User: The target is an IS200/IS605 family transposase from Parasutterella, possibly a single domain of it, and the binder is a 92-residue minibinder.

Target sequence: MQLSTGSHCVINLKAHLIFVVAYRRKVISSTILERLKEIFADLCLRDQVRPLECSQEEDHVHLLISYPPTICFSNLVRKLKTISSLKICQEFFNQIRRMLWGKRFWTKSYCVI

Starting binder: QKAEEILLQLIQLFQQFYFIMNIIYDYYQDEEDDEDDEEYEEDYEEDEEEEEEEEEEGEEDDEDIYEEIKDILDDWAKQFLKLIQKLIAALQ

Co-folded model of the target and the binder:
């Protein structure tokens, strides 16, 4: 088992975050998915979380991360969902506005595996 | 005509504002952390006042959110003012 080096405890912790799009799968274009990958990577790196993989499957976005044991998942996920929603809404509104008849981009829930 | 196009752009700009406000509102809603986990606790719910400490420790995450909200609202306001100026010019 290979462990990532930290300042006090070396632990190889991985999690698979699954975010569900509140709209149909086709709302997320390839351009939007690439932007989401950039946003998630930047936010993860700020919290010393390593984004290992990010992909889309139907109406789900999967983010695989390697993280230190000091991370609070609820705070991380809240930041990922909020900032990505704000940035996508700001940058891609004309492309998605007719598909945003609901109030949100992501559903309220998320899944950690 | 030209004024009608500007009015349509204003409508779209307000639609975007509506979504932004909903995202901000959902962020400041504390319901996700408190209500769903504690619904079926019997005697132990009475001693739970102390469970809120972790959420107050997230001030660093709140700073990232504040900066993003401020930037997006500043951008929105600039777009709004530009469209209003264009509308005034179109009505002359």
């Amino acid at each position: 088992m290979q462990l990532s080096t930290g300042s006090h405890c070396v632990i190889n912790l991985k999690a698979h975050l699954i975010f569900v799009v509140a709209y149909r799968r086709k709302v997320i274009s390839s351009t939007i998915l690439e932007r989401l990958k950039e946003i998630f990577a930047d936010l993860c790196l700020r919290d010393q979380v390593r984004p290992l993989e990010c992909s889309q499957e139907e109406d789900h976005v999967h983010l695989l991360i390697s993280y230190p044991p000091t991370i609070c998942f609820s705070n991380l996920v809240r930041k990922l969902k909020t900032i990505s929603s704000l940035k996508i809404c700001q940058e891609f509104f004309n492309q998605i506005r007719r598909m945003l008849w609901g109030k949100r981009f992501w559903t309220k829930s998320y899944c950690v595996i | 005509q030209k004024a009608e196009e500007i009015l349509l752009q204003l409508i779209q700009l307000f639609q975007q504002f509506y979504f932004i406000m909903n995202i901000i509102y959902d962020y400041y809603q504390d319901e996700e952390d408190d209500e769903d986990d504690e619904e079926y606790e019997e005697d132990y719910e009475e001693d739970e006042e102390e469970e809120e400490e972790e959420e107050e420790e997230g001030e660093e995450d709140d700073e990232d959110i504040y900066e993003e909200i401020k930037d997006i609202l500043d951008d929105w306001a600039k777009q709004f003012l530009k469209l209003i100026q264009k509308l005034i010019a179109a009505l002359q």

Where does the binder sit?

Expert: It lies along a largely helical, positively charged surface. Binder helix 1 runs from the target's Arg78 past Leu86 and Phe93 to a loop bearing Lys103 and Arg104. Helix 2 meets the target's Arg46, Lys79, Ile83, Leu86 and Lys87. All structures and binding effects here are computed predictions, not experimental findings.

User: What do the binder mutations Y18S, G58F and D61Q do together?

Expert: They are predicted to be tolerated, with no real gain, so the parent, the best design so far, stays. Ser18 hydrogen-bonds to the target's Lys103, which Tyr18 only grazed. Gln61 gives up a salt bridge with Lys79 but escapes the like charge of Asp47. Loop position 58 makes no lasting contact either way.

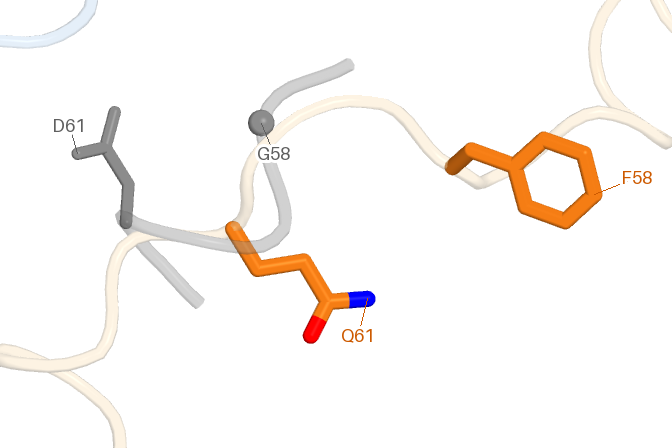
D61Q and G58F, with old side chains gray, new ones orange and no target residue (blue in close-ups) near enough to draw. Throughout, dashed lines are the polar contacts of just the one model drawn; the text goes by what most predictions agree on, which may be fewer bonds.

User: What about Q12M with E60A?

Expert: This variant ranks higher and becomes the parent. The pose shifts, and Met12 in helix 1 rests on the target's Asn94, whereas Gln12 lay against Arg97. Position 60 stays off the interface. A less polar side chain may suit position 12, but the pair shares the credit.

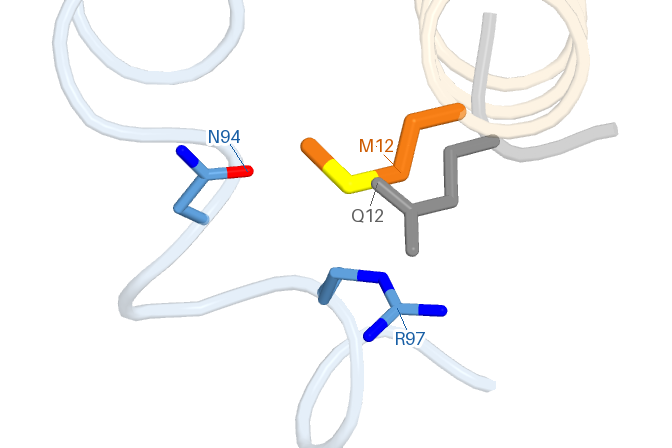
Q12M beside the target's Asn94 and Arg97.

User: And F19Y, in helix 1?

Expert: The ranking hardly moves, and Phe19 stays. Tyrosine keeps the ring's contacts with the target's Phe93 and Leu100 and adds Lys103, so there seems to be room for a hydroxyl but no reward.

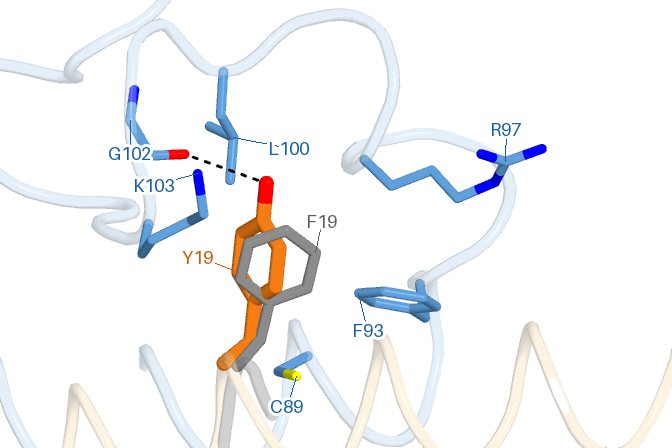
F19Y among the target's Phe93, Leu100 and Lys103.

User: How do Y27W and E38L fare?

Expert: Neither gain nor loss is predicted, so the parent is unchanged. Although the pose shifts, Trp27 lies against the target's Arg78 and Thr82 as tyrosine did. Loop position 38 has no stable partner before or after.

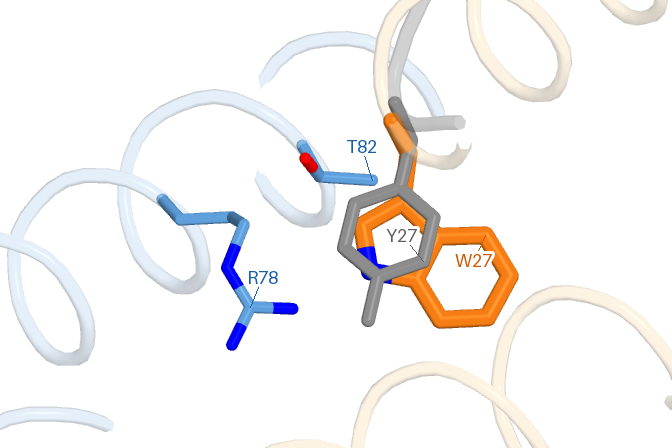
Y27W with the target's Arg78 and Thr82.

User: What happens with I72V, in helix 2?

Expert: It brings a predicted gain and is carried forward. Valine retains isoleucine's contact with the target's Leu86 and also meets Gln90. In the shifted pose, binder Asp64 settles against Arg46, while Gln16 loses a hydrogen bond to the Gln90 backbone. The smaller side chain may let the helix seat more comfortably.

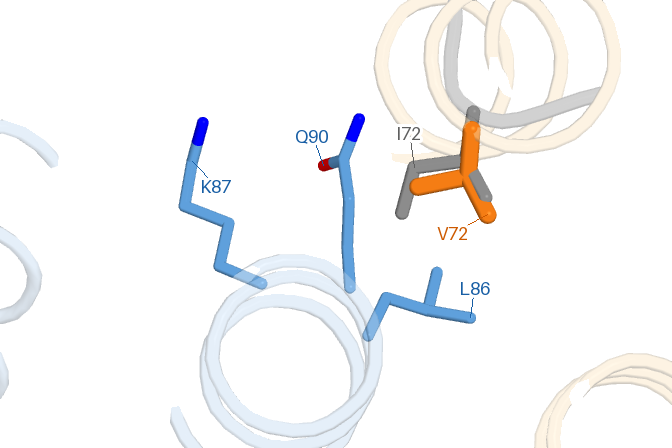
I72V near the target's Leu86, Lys87 and Gln90.

User: What about M12F, Q16V and N22E, all in helix 1?

Expert: The predicted loss is large, and all are dropped. Phe12 meets the target's Phe93 and Asn94, where Met12 in this parent touches Arg97. Val16 contacts Gln90 and Phe93 but cannot make glutamine's side-chain hydrogen bond to the Cys89 backbone. Glu22 only brushes Lys103, on which asparagine rested.

The pose also moves, costing binder Asp64 its salt bridge with Arg46 and Glu68 its contact with Leu86. No single mutation can be blamed.

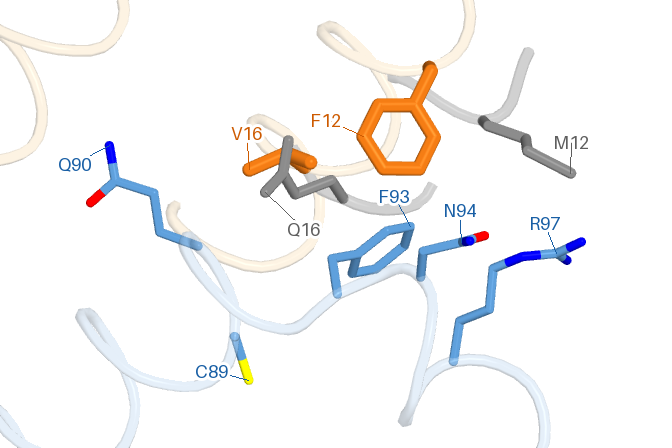
Q16V and M12F with the target's Cys89, Gln90, Phe93, Asn94 and Arg97.

User: And F19M with E68V?

Expert: The pair is predicted to be tolerated, without displacing the parent. Met19 keeps the target's Cys89 but trades Leu100, Lys103 and Arg104 for Phe93, Ile96 and Phe105. In helix 2, Val68 loses the salt bridge with Lys87 yet still covers Ile83, Leu86 and Lys87. Packing may matter more than charge there, unless Met19 compensates.

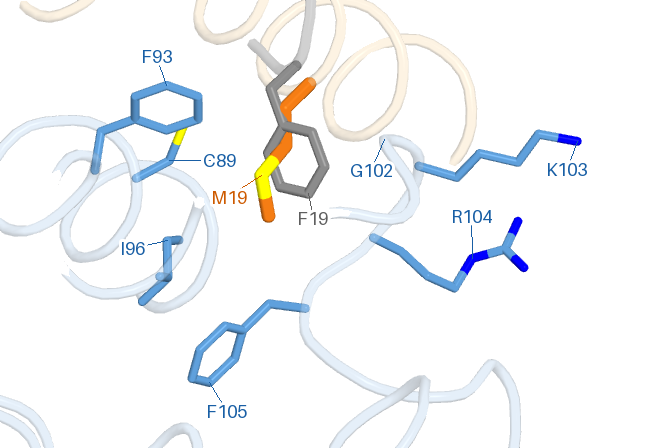
F19M among the target's Cys89, Phe93, Ile96 and Phe105.

User: What does I24A do in helix 1?

Expert: It is expected to hurt, so Ile24 stays. Isoleucine only skims the target's Leu86, and alanine loses even that, which hardly explains the result. Elsewhere, binder Tyr27 loses a backbone hydrogen bond to Arg78, and Asp64 its packing against Arg46. Ile24 may help hold the binder's helices in position.

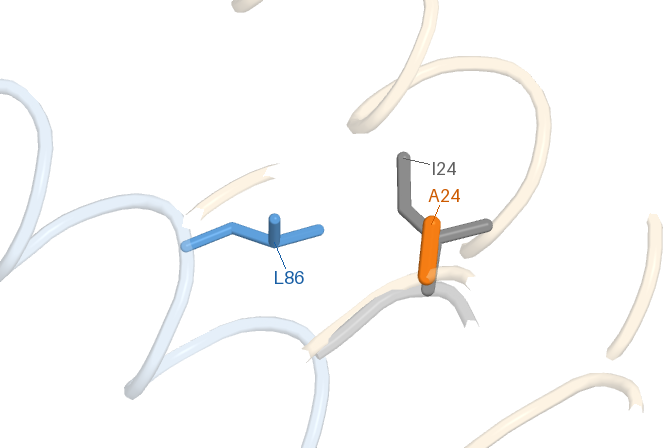
I24A beside the target's Leu86.

User: How about M12I, D34S and I65V?

Expert: Together they are predicted to be advantageous, making this the new parent. Ile12 keeps the target's Arg97 and adds Phe93, a plausible partner for a branched hydrophobic side chain. Val65 in helix 2 touches Lys79 and Ile83 as isoleucine did, and loop position 34 stays clear. The added contact could explain the gain, but no variant isolates it.

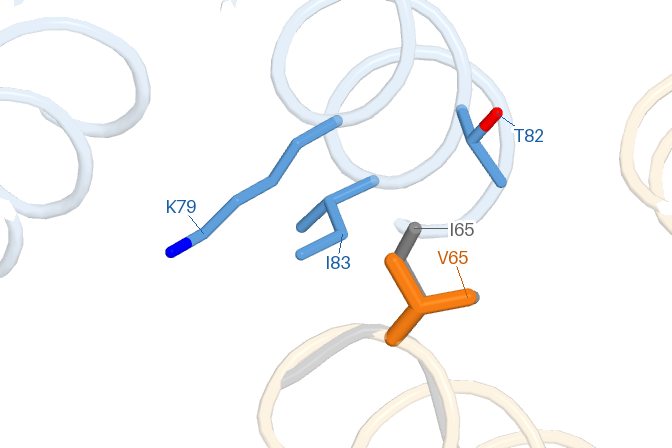
I65V with the target's Lys79, Thr82 and Ile83.

User: And E68D?

Expert: The variant ranks lower and is set aside. Aspartate forms a salt bridge with the target's Arg46 and keeps Ile83, but loses Leu86 and Lys87. Binder Asp64 and Val65 also lose packing on Lys79 and Ile83, respectively. Since uncharged valine was tolerated alongside F19M, the likelier problem is too little nonpolar surface.

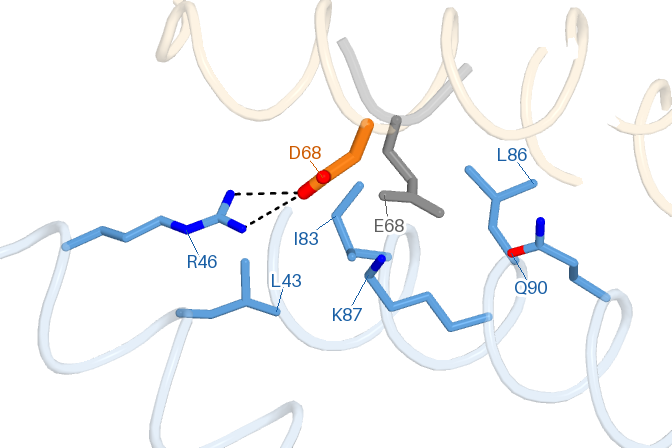
E68D amid the target's Arg46, Ile83, Leu86 and Lys87.

User: What comes of D64E with I69A, both in helix 2?

Expert: They rank level with the parent, which stays. Glu64 keeps the salt bridge with the target's Lys79, loses Arg46 and remains near the like-charged Asp47. Position 69 just grazes Leu86 with either side chain, so its bulk seems dispensable.

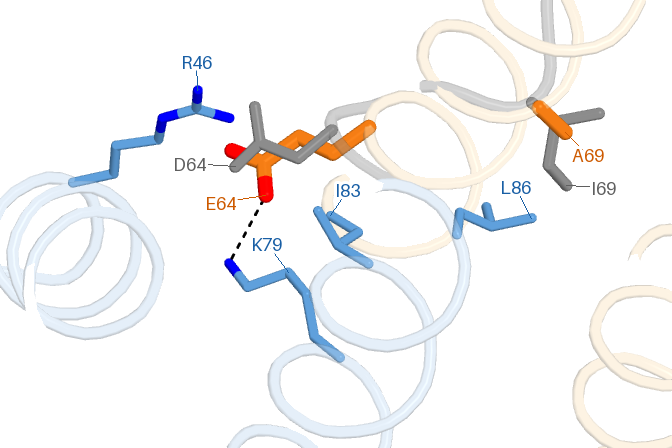
D64E and I69A with the target's Arg46, Lys79, Ile83 and Leu86.

User: What about Q15E, D36A and D61E?

Expert: They are expected neither to help nor to hurt, and are not kept. Glu15 in helix 1 retains the target's Phe93 and adds a salt bridge with Arg97. Positions 36 and 61 have no steady partner. Exposed charge pairs often yield little because water competes for them, which may apply here.

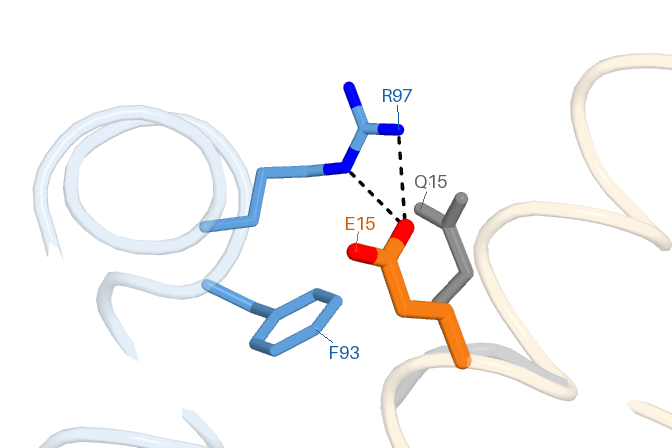
Q15E beside the target's Phe93 and Arg97.

User: And Q15E with D26E and D64E?

Expert: No change in rank is predicted, so the parent remains. Glu15 again pairs with the target's Arg97. Glu26 in helix 1 preserves the salt bridge with Arg104, and Glu64 preserves those with Arg46 and Lys79. Either acid length seems to serve at 26 and 64.

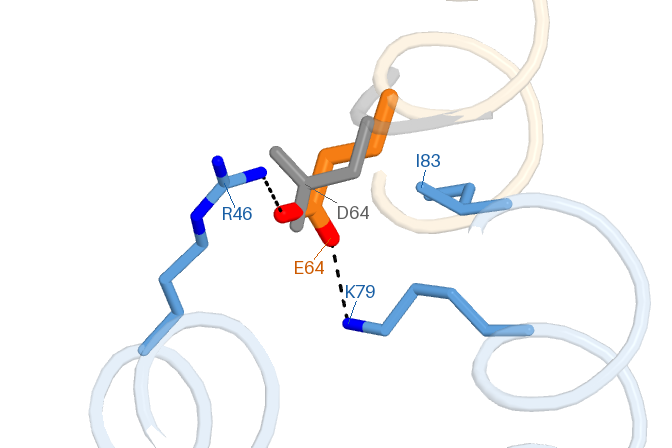
D64E with the target's Arg46, Lys79 and Ile83.

User: What if Q15E comes with D30E and D61E?

Expert: This variant ranks about the same and is not adopted. Glu15 bridges to the target's Arg97, Glu30 in helix 1 makes a marginal new contact with Arg78, and Glu61 stays unengaged. The extra charge pair shows no benefit in any of these combinations.

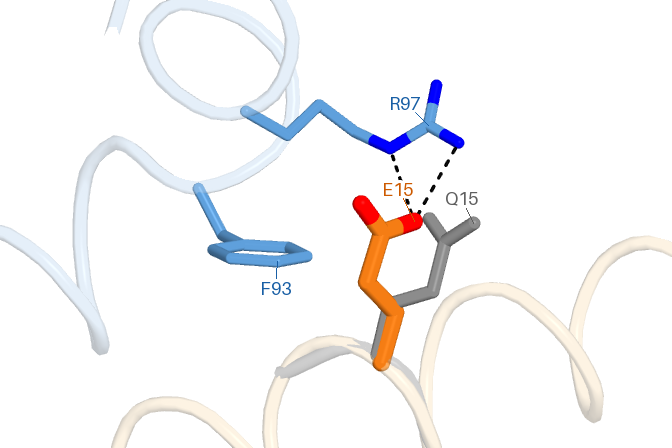
Q15E with the target's Phe93 and Arg97.

User: What does Y40E do?

Expert: It is predicted to be neutral, leaving the parent in place. Position 40 lies in the binder's loop, where neither side chain holds on to the target.

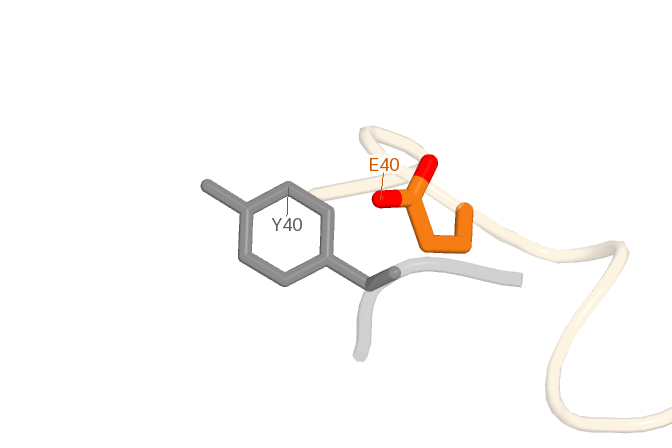
Y40E, with no target residue close enough to draw.

User: How do I12Q and Y27D fare?

Expert: They are predicted to be damaging and are discarded. Gln12 only brushes the target's Phe93, Asn94 and Arg97, losing isoleucine's firmer packing. Asp27 stays against Arg78 and Thr82, gaining a salt bridge to the former and a hydrogen bond to the latter, but loses the backbone hydrogen bond to Arg78. Polar bonds may not repay the lost nonpolar surface, though either mutation could be responsible.

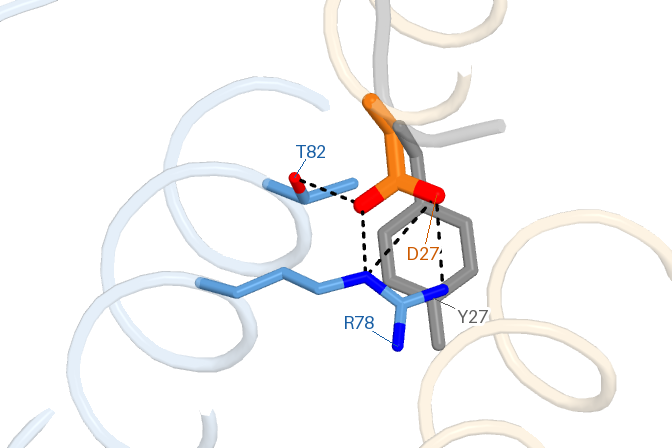
Y27D with the target's Arg78 and Thr82.

User: And I23K, in helix 1?

Expert: A predicted loss follows, so Ile23 is retained. Lysine touches the same target residues, Thr82, Ser85 and Leu86, in a shifted pose, so the contacts alone do not explain it. Placing a positive charge against an uncharged patch on an already basic surface is probably costly.

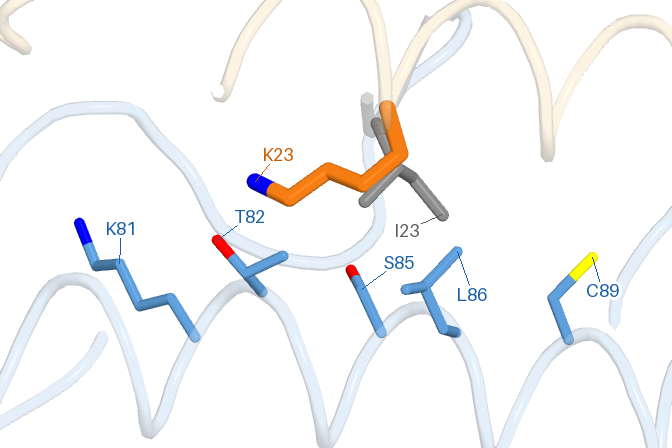
I23K near the target's Thr82, Ser85 and Leu86.

User: Which design is best overall, and what does this target want?

Expert: The best carries Q12I, D34S, E60A, I65V and I72V. It ranks far higher than the start, with a confidently predicted interface.

Final binder: QKAEEILLQLIILFQQFYFIMNIIYDYYQDEEDSEDDEEYEEDYEEDEEEEEEEEEEGEADDEDVYEEIKDVLDDWAKQFLKLIQKLIAALQ

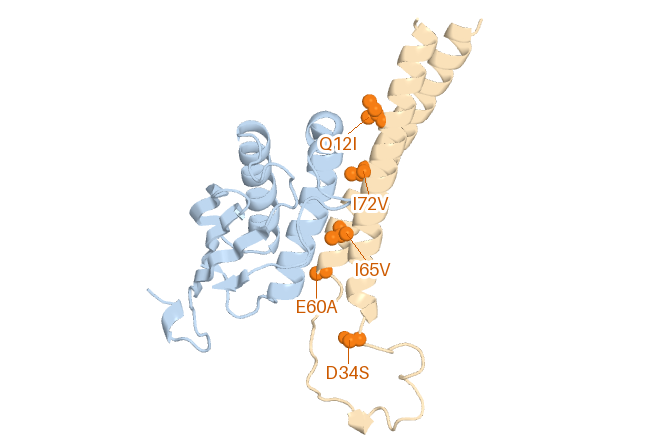
The final complex, with the target pale blue, the binder pale orange and side chains that differ from the start as orange spheres.

The predictions favor a hydrophobic center edged with polar contacts. On binder helix 1, that means Ile12 against the target's Phe93 and Arg97, phenylalanine, tyrosine or methionine at 19, Ile23 over Leu86, Ile24 in support, and an aromatic ring at 27 against Arg78 and Thr82. On helix 2, they favor valines at 65 and 72, and a residue at 68 that covers Ile83, Leu86 and Lys87.

The best design also keeps Gln16 bonded to the Cys89 backbone, Asn22 against Lys103, and acids at 26 and 64 paired with Arg104 and with Arg46 and Lys79. The predictions disfavor lysine at 23, alanine at 24, aspartate at 68, I12Q with Y27D, and especially M12F with Q16V and N22E. An extra salt bridge at 15 or changes to the binder's loop offer no clear predicted benefit.